The target, a bacterial creatininase family protein: MEKVRYEEMLPHEIVARRRRFPAAFVGLGGLEWHGEHLAVGNDALKAQKLCELAADRSGGFAFPTLWYGEPRITKLMEVNSKAGEKIRSKMKFKKRKFSQSYFGKTPDEQIGFYHKLLYHLLVQLNTLEMKAICLLCGHYPIREWARPVVKTFNKAFKDTKVFAGTEFDYAGKGRWVGGDHAAKWETSYLWYLRPDCVDMSVYLDRKREPLVGVGGIDPRKEASIEIGRRASLLIVEAMIFKAKTLIRRAR

The starting minibinder: SDEDFKEMFKLLKKAKDSDDEKEMKALVNKAWKIFDSVEDFDELQDFMTFVFVKLRDGGFFDFLFSQ

Co-folded model of the target and the binder:
């Protein structure tokens, strides 16, 4: 596989590659419980791999994934989950620190910080002469937080255009593409993209017990590497299609 | 717009079915001109997502990007 990570390229490699396809693919994720069977980096890990595949296939760039700074206020955040106490116990987090109030910042303040961080990232990529920025929201709530920033950026800049979306915002939901939390879809994606970060054997003796911190179609029966493979091809194609449309608009 | 989508999709479908490379390339170029004519960027984003889904379902995606 050819070199696709911007941070790993020599200046002359960047210049030559950018002349052909000036697109940045950037994953947006975080660290969050994803059931007993998926790495806590699921959102960032799958987004990183999909961006690398898009860059490899298109001739664009995979930029470093943004792992931090996301608001910790969603229903799926460990402290706000219905399964929160079970997650805390299994992770051995201290009770005092496992609370929204310990965070100290309001939801609006956390969202505001993320807005500033993401806008800074977009302007930085513009200064690197990227014409297209495809943000892949591996942590699905980011889609909502990113959209106002993207709208503001696209209005302010003519020579760079940005799209932000989930896998299913890019490719559309269907037989091979969907969204959930550590269930059929995310399990299938990570299982194909990072099999070293998936362990389905944790469920060998618990095939019918309720899952902890998993939301969606039961991955024990419905997830597969084949779904992940088929989905990844479609998502990568959709990301490249979007990058091409953004480049055509950038002036 | 819905009319721009219908025309673009018809052109790409005809291009996929064409045996003639010159005709195929001309049809693809016409489709891109329709895309280039869409001025509202928010409308364009929704339009392009919808176009992708239709091309995905019709098996046209590999064809389009091979051009």
């Amino acid at each position: 596989m050819e070199k696709v990570r911007y941070e790993e390229m020599l200046p002359h490699e960047i210049v030559a590659r950018r002349r052909r396809f000036p697109a940045a693919f950037v994953g947006l994720g975080g660290l969050e419980w994803h059931g007993e069977h998926l790495a806590v980096g699921n959102d960032a890990l799958k987004a990183q791999k999909l961006c690398e595949l898009a860059a490899d296939r298109s001739g664009g760039f995979a930029f470093p994934t943004l792992w931090y700074g996301e608001p910790r206020i969603t229903k799926l955040m460990e402290v706000n989950s219905k399964a929160g106490e079970k997650i805390r116990s299994k992770m051995k987090f201290k009770k005092r620190k496992f609370s929204q109030s310990y965070f100290g910042k309001t939801p609006d303040e956390q969202i505001g910080f993320y807005h500033k961080l993401l806008y800074h990232l977009l302007v930085q990529l513009n200064t690197l002469e990227m014409k297209a920025i495809c943000l892949l929201c591996g942590h699905y709530p980011i889609r909502e937080w990113a959209r106002p920033v993207v709208k503001t950026f696209n209005k302010a800049f003519k020579d760079t255009k940005v799209f932000a979306g989930t896998e299913f915002d890019y490719a559309g939901k269907g037989r091979w593409v969907g969204g959930d939390h550590a269930a059929k879809w995310e399990t299938s994606y990570l299982w194909y993209l990072r099999p070293d970060c998936v362990d389905m054997s944790v469920y060998l003796d618990r095939k019918r017990e309720p899952l902890v911190g998993v939301g969606g179609i039961d991955p024990r029966k419905e997830a597969s590497i084949e779904i992940g493979r088929r989905a990844s091809l479609l998502i990568v194609e959709a990301m490249i299609f979007k990058a091409k449309t953004l480049i055509r608009r950038a002036r | 717009s819905d009319e721009d989508f219908k025309e673009m999709f018809k052109l790409l479908k005809k291009a996929k079915d064409s045996d003639d490379e010159k005709e195929m390339k001309a049809l693809v170029n016409k489709a891109w001109k329709i895309f280039d004519s869409v001025e509202d960027f928010d409308e364009l984003q929704d339009f392009m997502t919808f176009v992708f889904v239709k091309l995905r379902d019709g098996g046209f995606f590999d064809f389009l990007f091979s051009q």

The site centres on a target helix carrying Phe241, Lys242, Thr245, Arg248 and Arg249, with Phe163 on a nearby strand. The binder covers it with its second, third and fourth helices. Residues numbered up to 67 below are the binder's, and higher numbers are the target's.

Every structure and outcome here comes from computation, with nothing measured in an experiment. Each variant is compared with the template, the best design so far.

What happens with valine in place of Leu44 and arginine in place of Gln45? In the third helix, Leu44 rests against Arg249, while Gln45 touches Phe163 and shares a backbone hydrogen bond with Lys242.

Result: The variant is predicted to bind worse and has no reliable pose. Arginine may be unwelcome beside the positive Lys242, though valine could also be responsible.

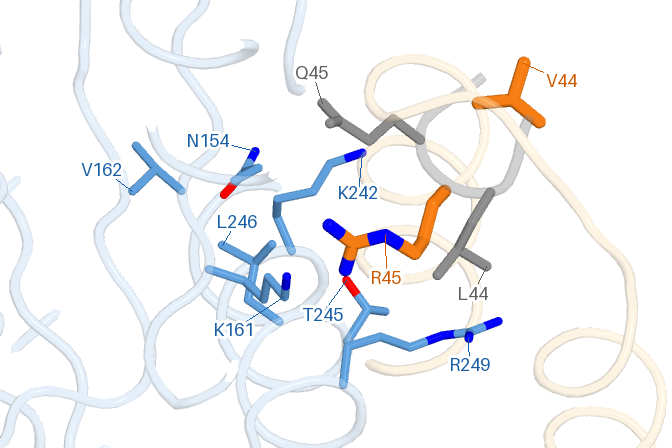
Arg45 and Val44 overlaid on the template's pose near target Lys242 and Arg249, with old side chains gray, new ones orange and target residues blue. Dashes in these pictures mark polar contacts in a single prediction; only those that persist from model to model count as bonds in the text.

How about glutamate in place of Asp36 and leucine in place of Phe41? Asp36 forms a salt bridge with Arg248, and Phe41 lies among Asn154, Lys161, Leu246 and Arg249.

Result: The pair is predicted to be deleterious. The binder's placement is uncertain, but leucine may underfill the space the ring occupied.

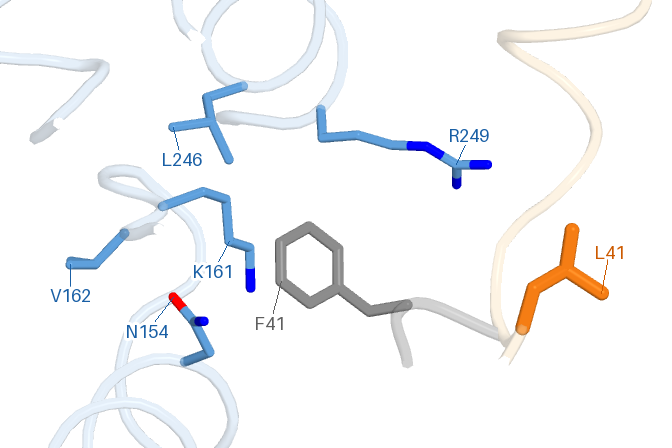
Leucine in place of Phe41, overlaid near target Asn154, Lys161 and Leu246.

What follows from lysine in place of Val51 and serine in place of Asp62? Val51 touches Phe241, and Asp62 sits near the similarly charged Glu237.

Result: Predicted binding is worse, with no dependable pose. Putting a charge against Phe241 may cost more than easing the repulsion gains.

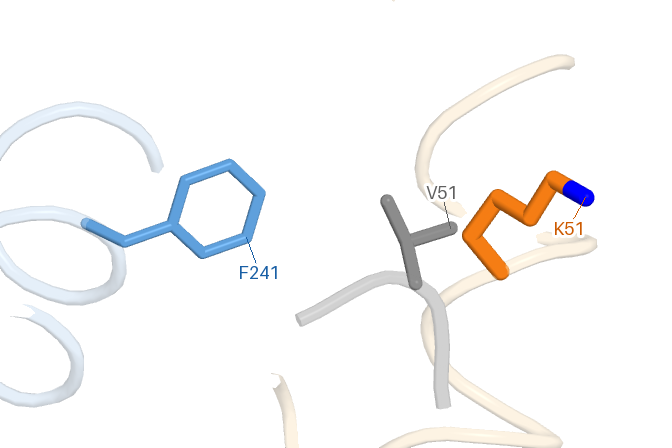
Lysine in place of Val51, beside target Phe241.

What of tyrosine in place of Trp32 and aspartate in place of Glu39? Trp32, in the second helix, leans on Thr245 and Arg248, while loop residue Glu39 grazes Arg249.

Result: This variant is expected to bind worse. Both mutations are conservative, and the pose is too uncertain to explain the loss.

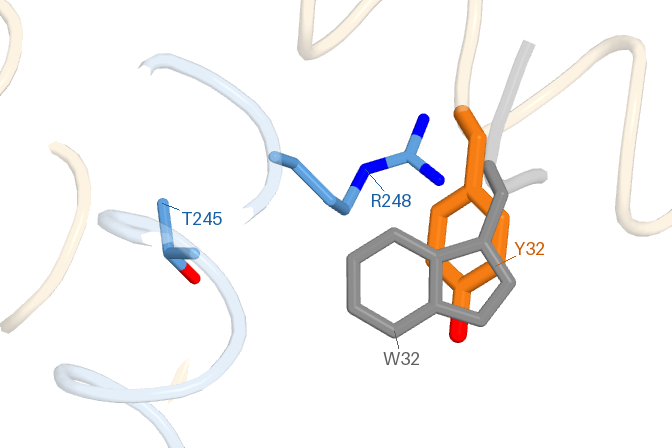
Tyrosine in place of Trp32, near target Thr245 and Arg248.

How does the binder fare with leucine in place of Asp36 and histidine in place of Leu64? Asp36 pairs with Arg248; Leu64, in the fourth helix, has no lasting target contact.

Result: The mutations are predicted to be deleterious. No clear pose emerges, but leucine cannot form the salt bridge, a plausible cost.

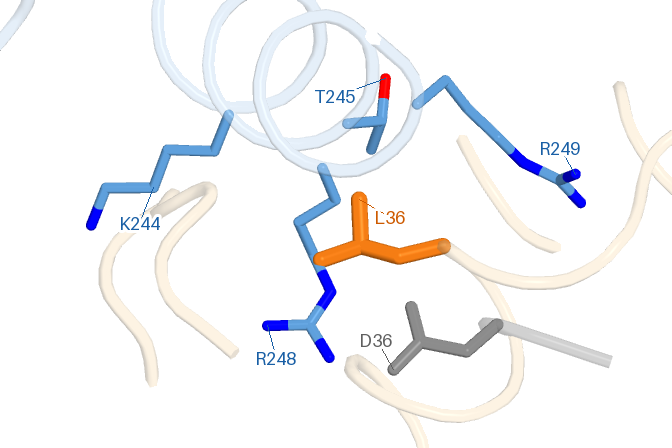
Leucine in place of Asp36, overlaid near target Arg248 and Arg249.

What about glutamine in place of Trp32 and phenylalanine in place of Leu64? Trp32 meets Thr245 and Arg248, whereas Leu64 has no regular partner on the target.

Result: The variant is predicted to bind far better and becomes the template. Gln32 keeps only Arg248, and Phe64 makes no consistent target contact. Elsewhere, Asp62 gains a salt bridge to Lys244 and Phe65 reaches Thr245, while some contacts with Ala171, Gly172 and Glu237 lapse. The fourth helix may settle differently, but neither mutation can be credited alone.

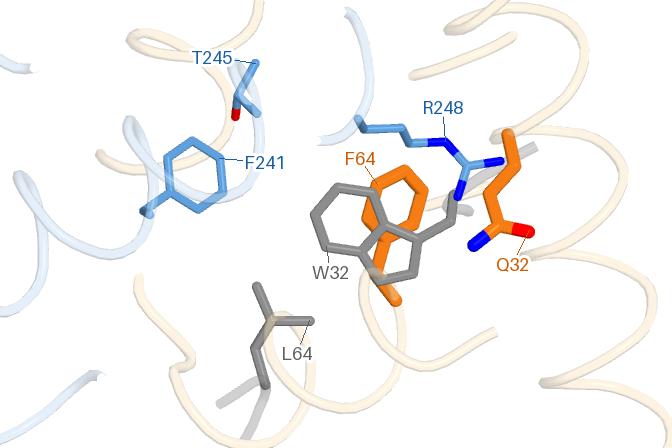
Gln32 and Phe64 replacing tryptophan and leucine, with target Phe241, Thr245 and Arg248.

How does this template take isoleucine in place of Val38 and methionine in place of Gln45? The old residues make backbone hydrogen bonds with Arg249 and Lys242 respectively, and Gln45 also touches Phe163.

Result: Far worse binding is predicted, without a trustworthy pose. Perhaps extra bulk at position 38 disturbs its loop.

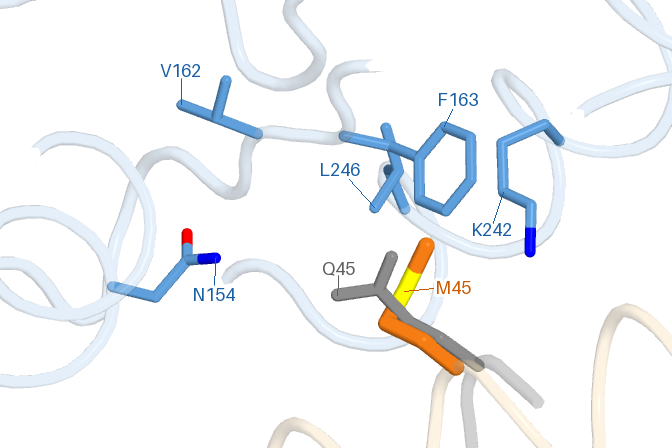
Methionine in place of Gln45, overlaid near target Phe163 and Lys242.

What comes of isoleucine in place of Met48 and methionine in place of Phe65? Both old residues cover Phe241 and Thr245, and Phe65 also meets Lys244.

Result: The pair is predicted to be strongly deleterious. Placement is unresolved, though a branched side chain and a lost ring might spoil the fit around Phe241.

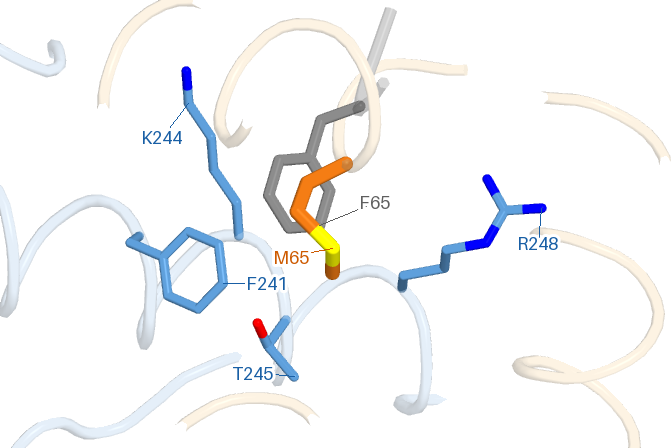
Methionine in place of Phe65, overlaid near target Phe241, Lys244 and Thr245.

And isoleucine in place of Asp42 with leucine in place of Asp62? Asp42 brushes Lys151, and Asp62 now pairs with Lys244.

Result: Modelled binding is far worse, and the pose is uncertain. Removing two acids probably weakens attraction to this basic surface.

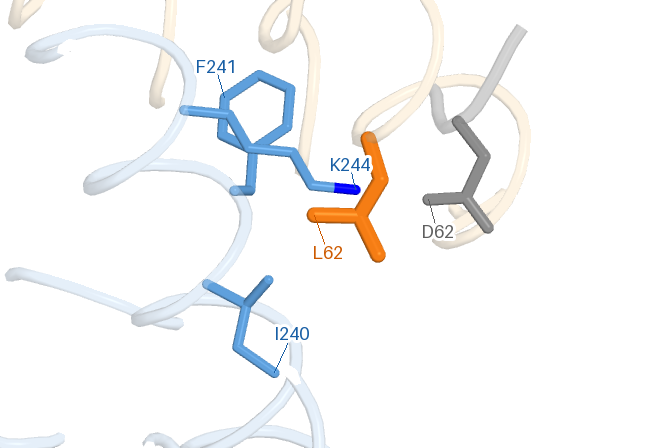
Leucine in place of Asp62, overlaid near target Phe241 and Lys244.

What happens with arginine in place of both Gln32 and Val38? Gln32 touches Arg248, and Val38 has its backbone hydrogen bond with Arg249.

Result: The variant is predicted to bind far worse. It cannot be placed reliably, but repulsion from the target's arginines is a reasonable guess.

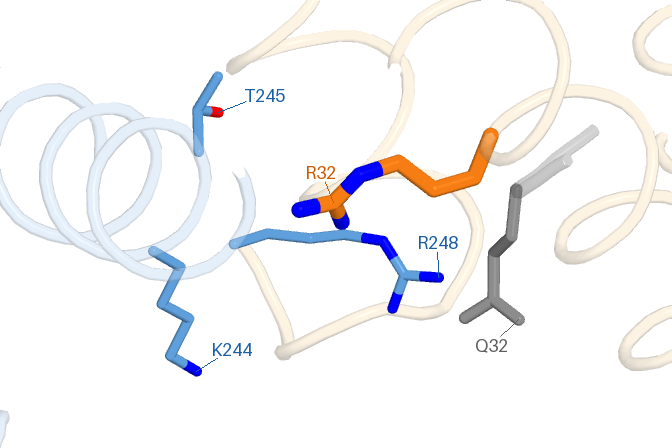
Arginine in place of Gln32, overlaid near target Lys244 and Arg248.

How about tyrosine in place of Phe35 and phenylalanine in place of Met48? Phe35 lies against Thr245, Arg248 and Arg249, with a backbone hydrogen bond to the last; Met48 covers Phe241 and Thr245.

Result: These mutations are predicted to be highly deleterious. Tyr35 keeps the backbone bond, reaches Phe241 and hydrogen bonds to Thr245, but stops packing against both arginines. Phe48 trades Phe241 for Lys242, and Gln45 loses its backbone bond. The larger side chains may push the interface out of register.

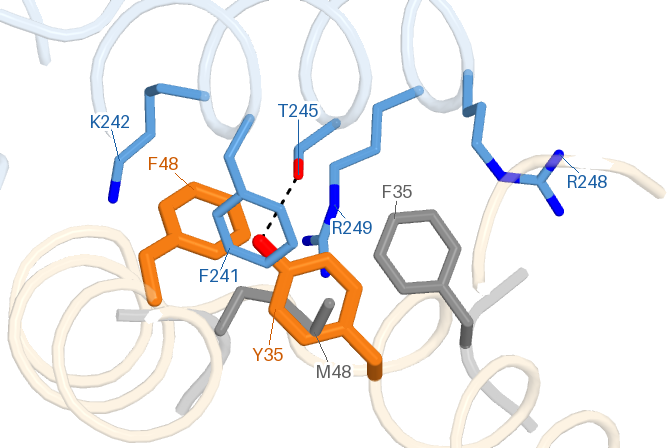
Tyr35 and Phe48 replacing phenylalanine and methionine, near target Phe241, Lys242 and Thr245.

What of glutamate in place of Asp36 and aspartate in place of Gly58? Asp36 pairs with Arg248, while Gly58, in the fourth helix, only skims Glu237.

Result: Much worse binding is predicted. Glu36 keeps the salt bridge and Asp58 has no persistent target contact, so the contacts leave the drop unexplained.

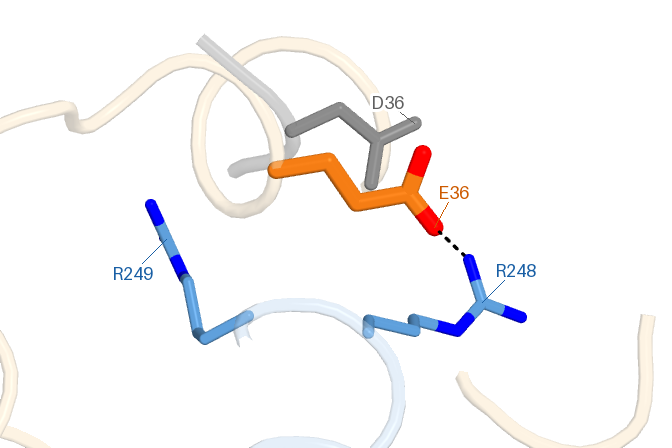
Glutamate in place of Asp36 near target Arg248 and Arg249, with the template overlaid on the new pose.

What follows from tyrosine in place of Gln32 and isoleucine in place of Val38? The old residues engage Arg248 and Arg249 respectively.

Result: The variant is expected to bind far worse, with no settled pose to show why. Each mutation has appeared in another losing pair, but neither has been isolated.

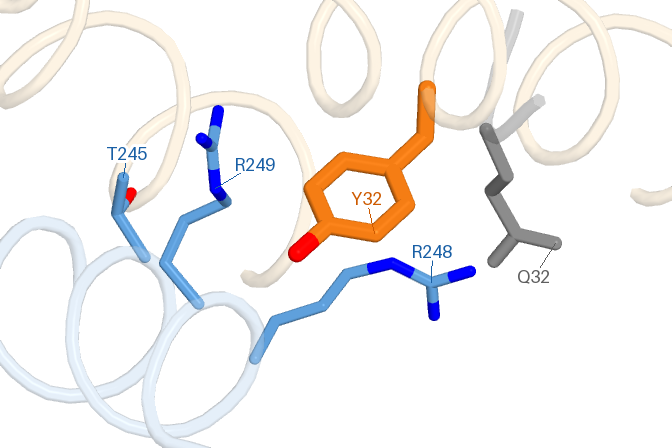
Tyrosine in place of Gln32, overlaid near target Thr245 and Arg248.

And tryptophan in place of Gln32 with methionine in place of Gln45? Gln32 touches Arg248; Gln45 meets Phe163 and has the backbone bond with Lys242.

Result: The pair is predicted to be strongly beneficial and is carried into the template. Trp32 touches Arg248, while Met45 keeps glutamine's contacts and adds Thr245 and Leu246. Asp42 now engages Lys151 and Asn154, and Asp46 forms a salt bridge with Arg147, although Leu44 leaves Arg249 and Asp62 loses its bridge. Flexible, nonpolar methionine plausibly suits the patch by Phe163 and Leu246. Yet it fared poorly alongside Ile38 and Gln32, so any benefit may depend on context.

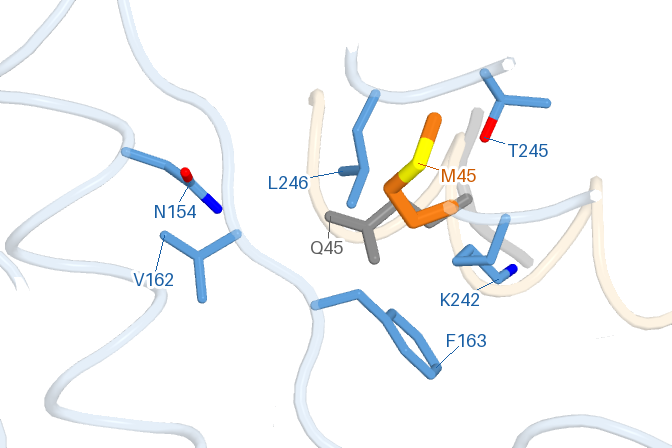
Methionine in place of Gln45, near target Phe163, Thr245 and Leu246.

How does this template take tyrosine in place of Val38 and valine in place of Phe52? Val38 has the backbone bond with Arg249, and Phe52 spans Ala171, Glu237, Ala238 and Phe241.

Result: Predicted binding is far worse. Tyr38 keeps the bond, but Val52 misses Glu237, and Phe35 loses its packing as Trp32 gains contacts. Either mutation might be tilting the binder.

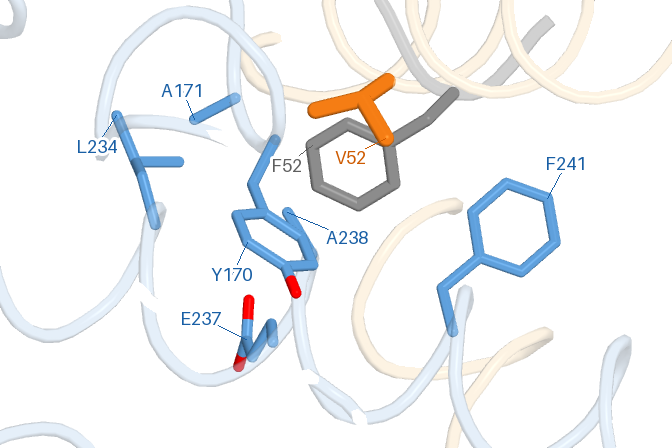
Valine in place of Phe52, near target Ala171, Glu237, Ala238 and Phe241.

What about leucine in place of both Phe35 and Phe65? Both rings touch Thr245, with Phe35 also on Arg248 and Arg249, and Phe65 on Phe241 and Lys244.

Result: The change is predicted to be severely deleterious. Both leucines touch Phe241 and make backbone hydrogen bonds, but neither covers Thr245, and Phe41 loses much of its packing. Broad aromatic rings may help seat the binder.

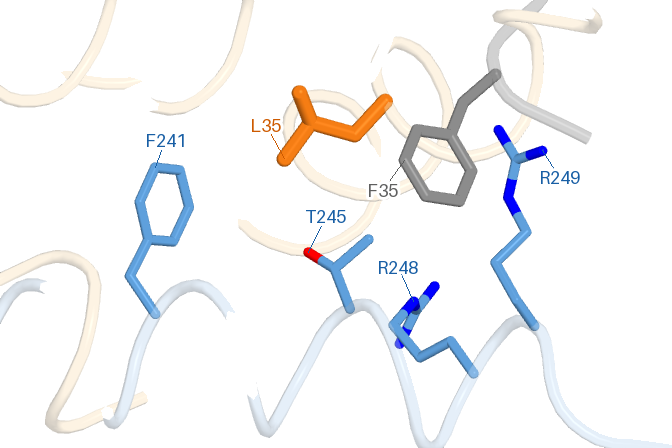
Leucine in place of Phe35, near target Phe241, Thr245 and Arg249.

What comes of isoleucine in place of Met45 and leucine in place of Phe65? Met45 lies against Phe163, Thr245 and Leu246, and Phe65 against Phe241, Lys244 and Thr245.

Result: The variant is predicted to bind far worse. Neither new residue reaches Thr245, and the contacts gained by Asp42 and Asp46 disappear. Shape and reach seem to matter beyond nonpolar character.

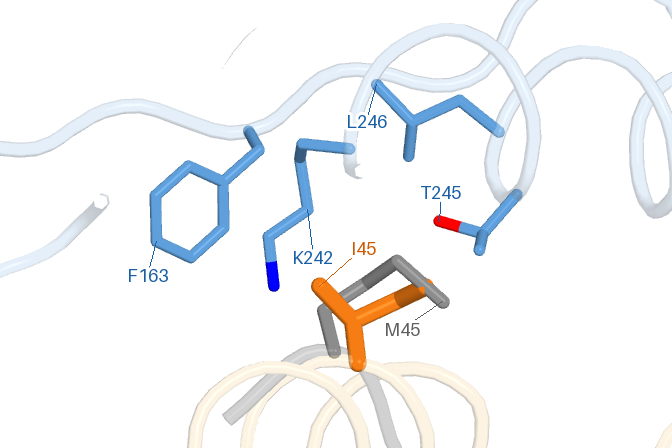
Isoleucine in place of Met45, near target Phe163, Lys242 and Leu246.

The best design overall has methionine in place of Gln45 and phenylalanine in place of Leu64, with Trp32 restored, and is predicted to bind far better than the start.

Its sequence: SDEDFKEMFKLLKKAKDSDDEKEMKALVNKAWKIFDSVEDFDELMDFMTFVFVKLRDGGFFDFFFSQ

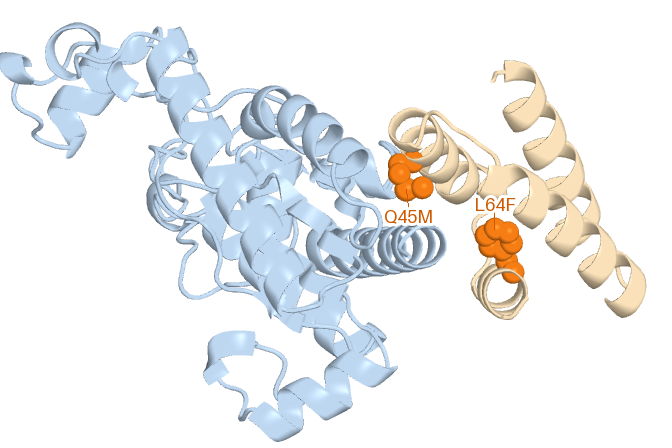
The final complex, with the target pale blue, the binder pale orange, and Met45 and Phe64 as orange spheres.

What, then, does this target want? The predictions favor a closely fitted nonpolar cover over its Phe241 and Thr245, supplied by binder phenylalanines at 35, 52 and 65 and methionines at 45 and 48. Phe41 and Trp32 extend that cover to the target's Arg249 and Arg248, while any help from Phe64 appears indirect.

Around the rim they favor acids, with Asp36 facing target Arg248, Asp42 by Lys151 and Asn154, and Asp46 facing Arg147. They disfavor variants that add positive charge, shrink the central rings, put branched side chains at 45 or 48, or enlarge Val38. Because the mutations come in pairs, each of these preferences remains an inference.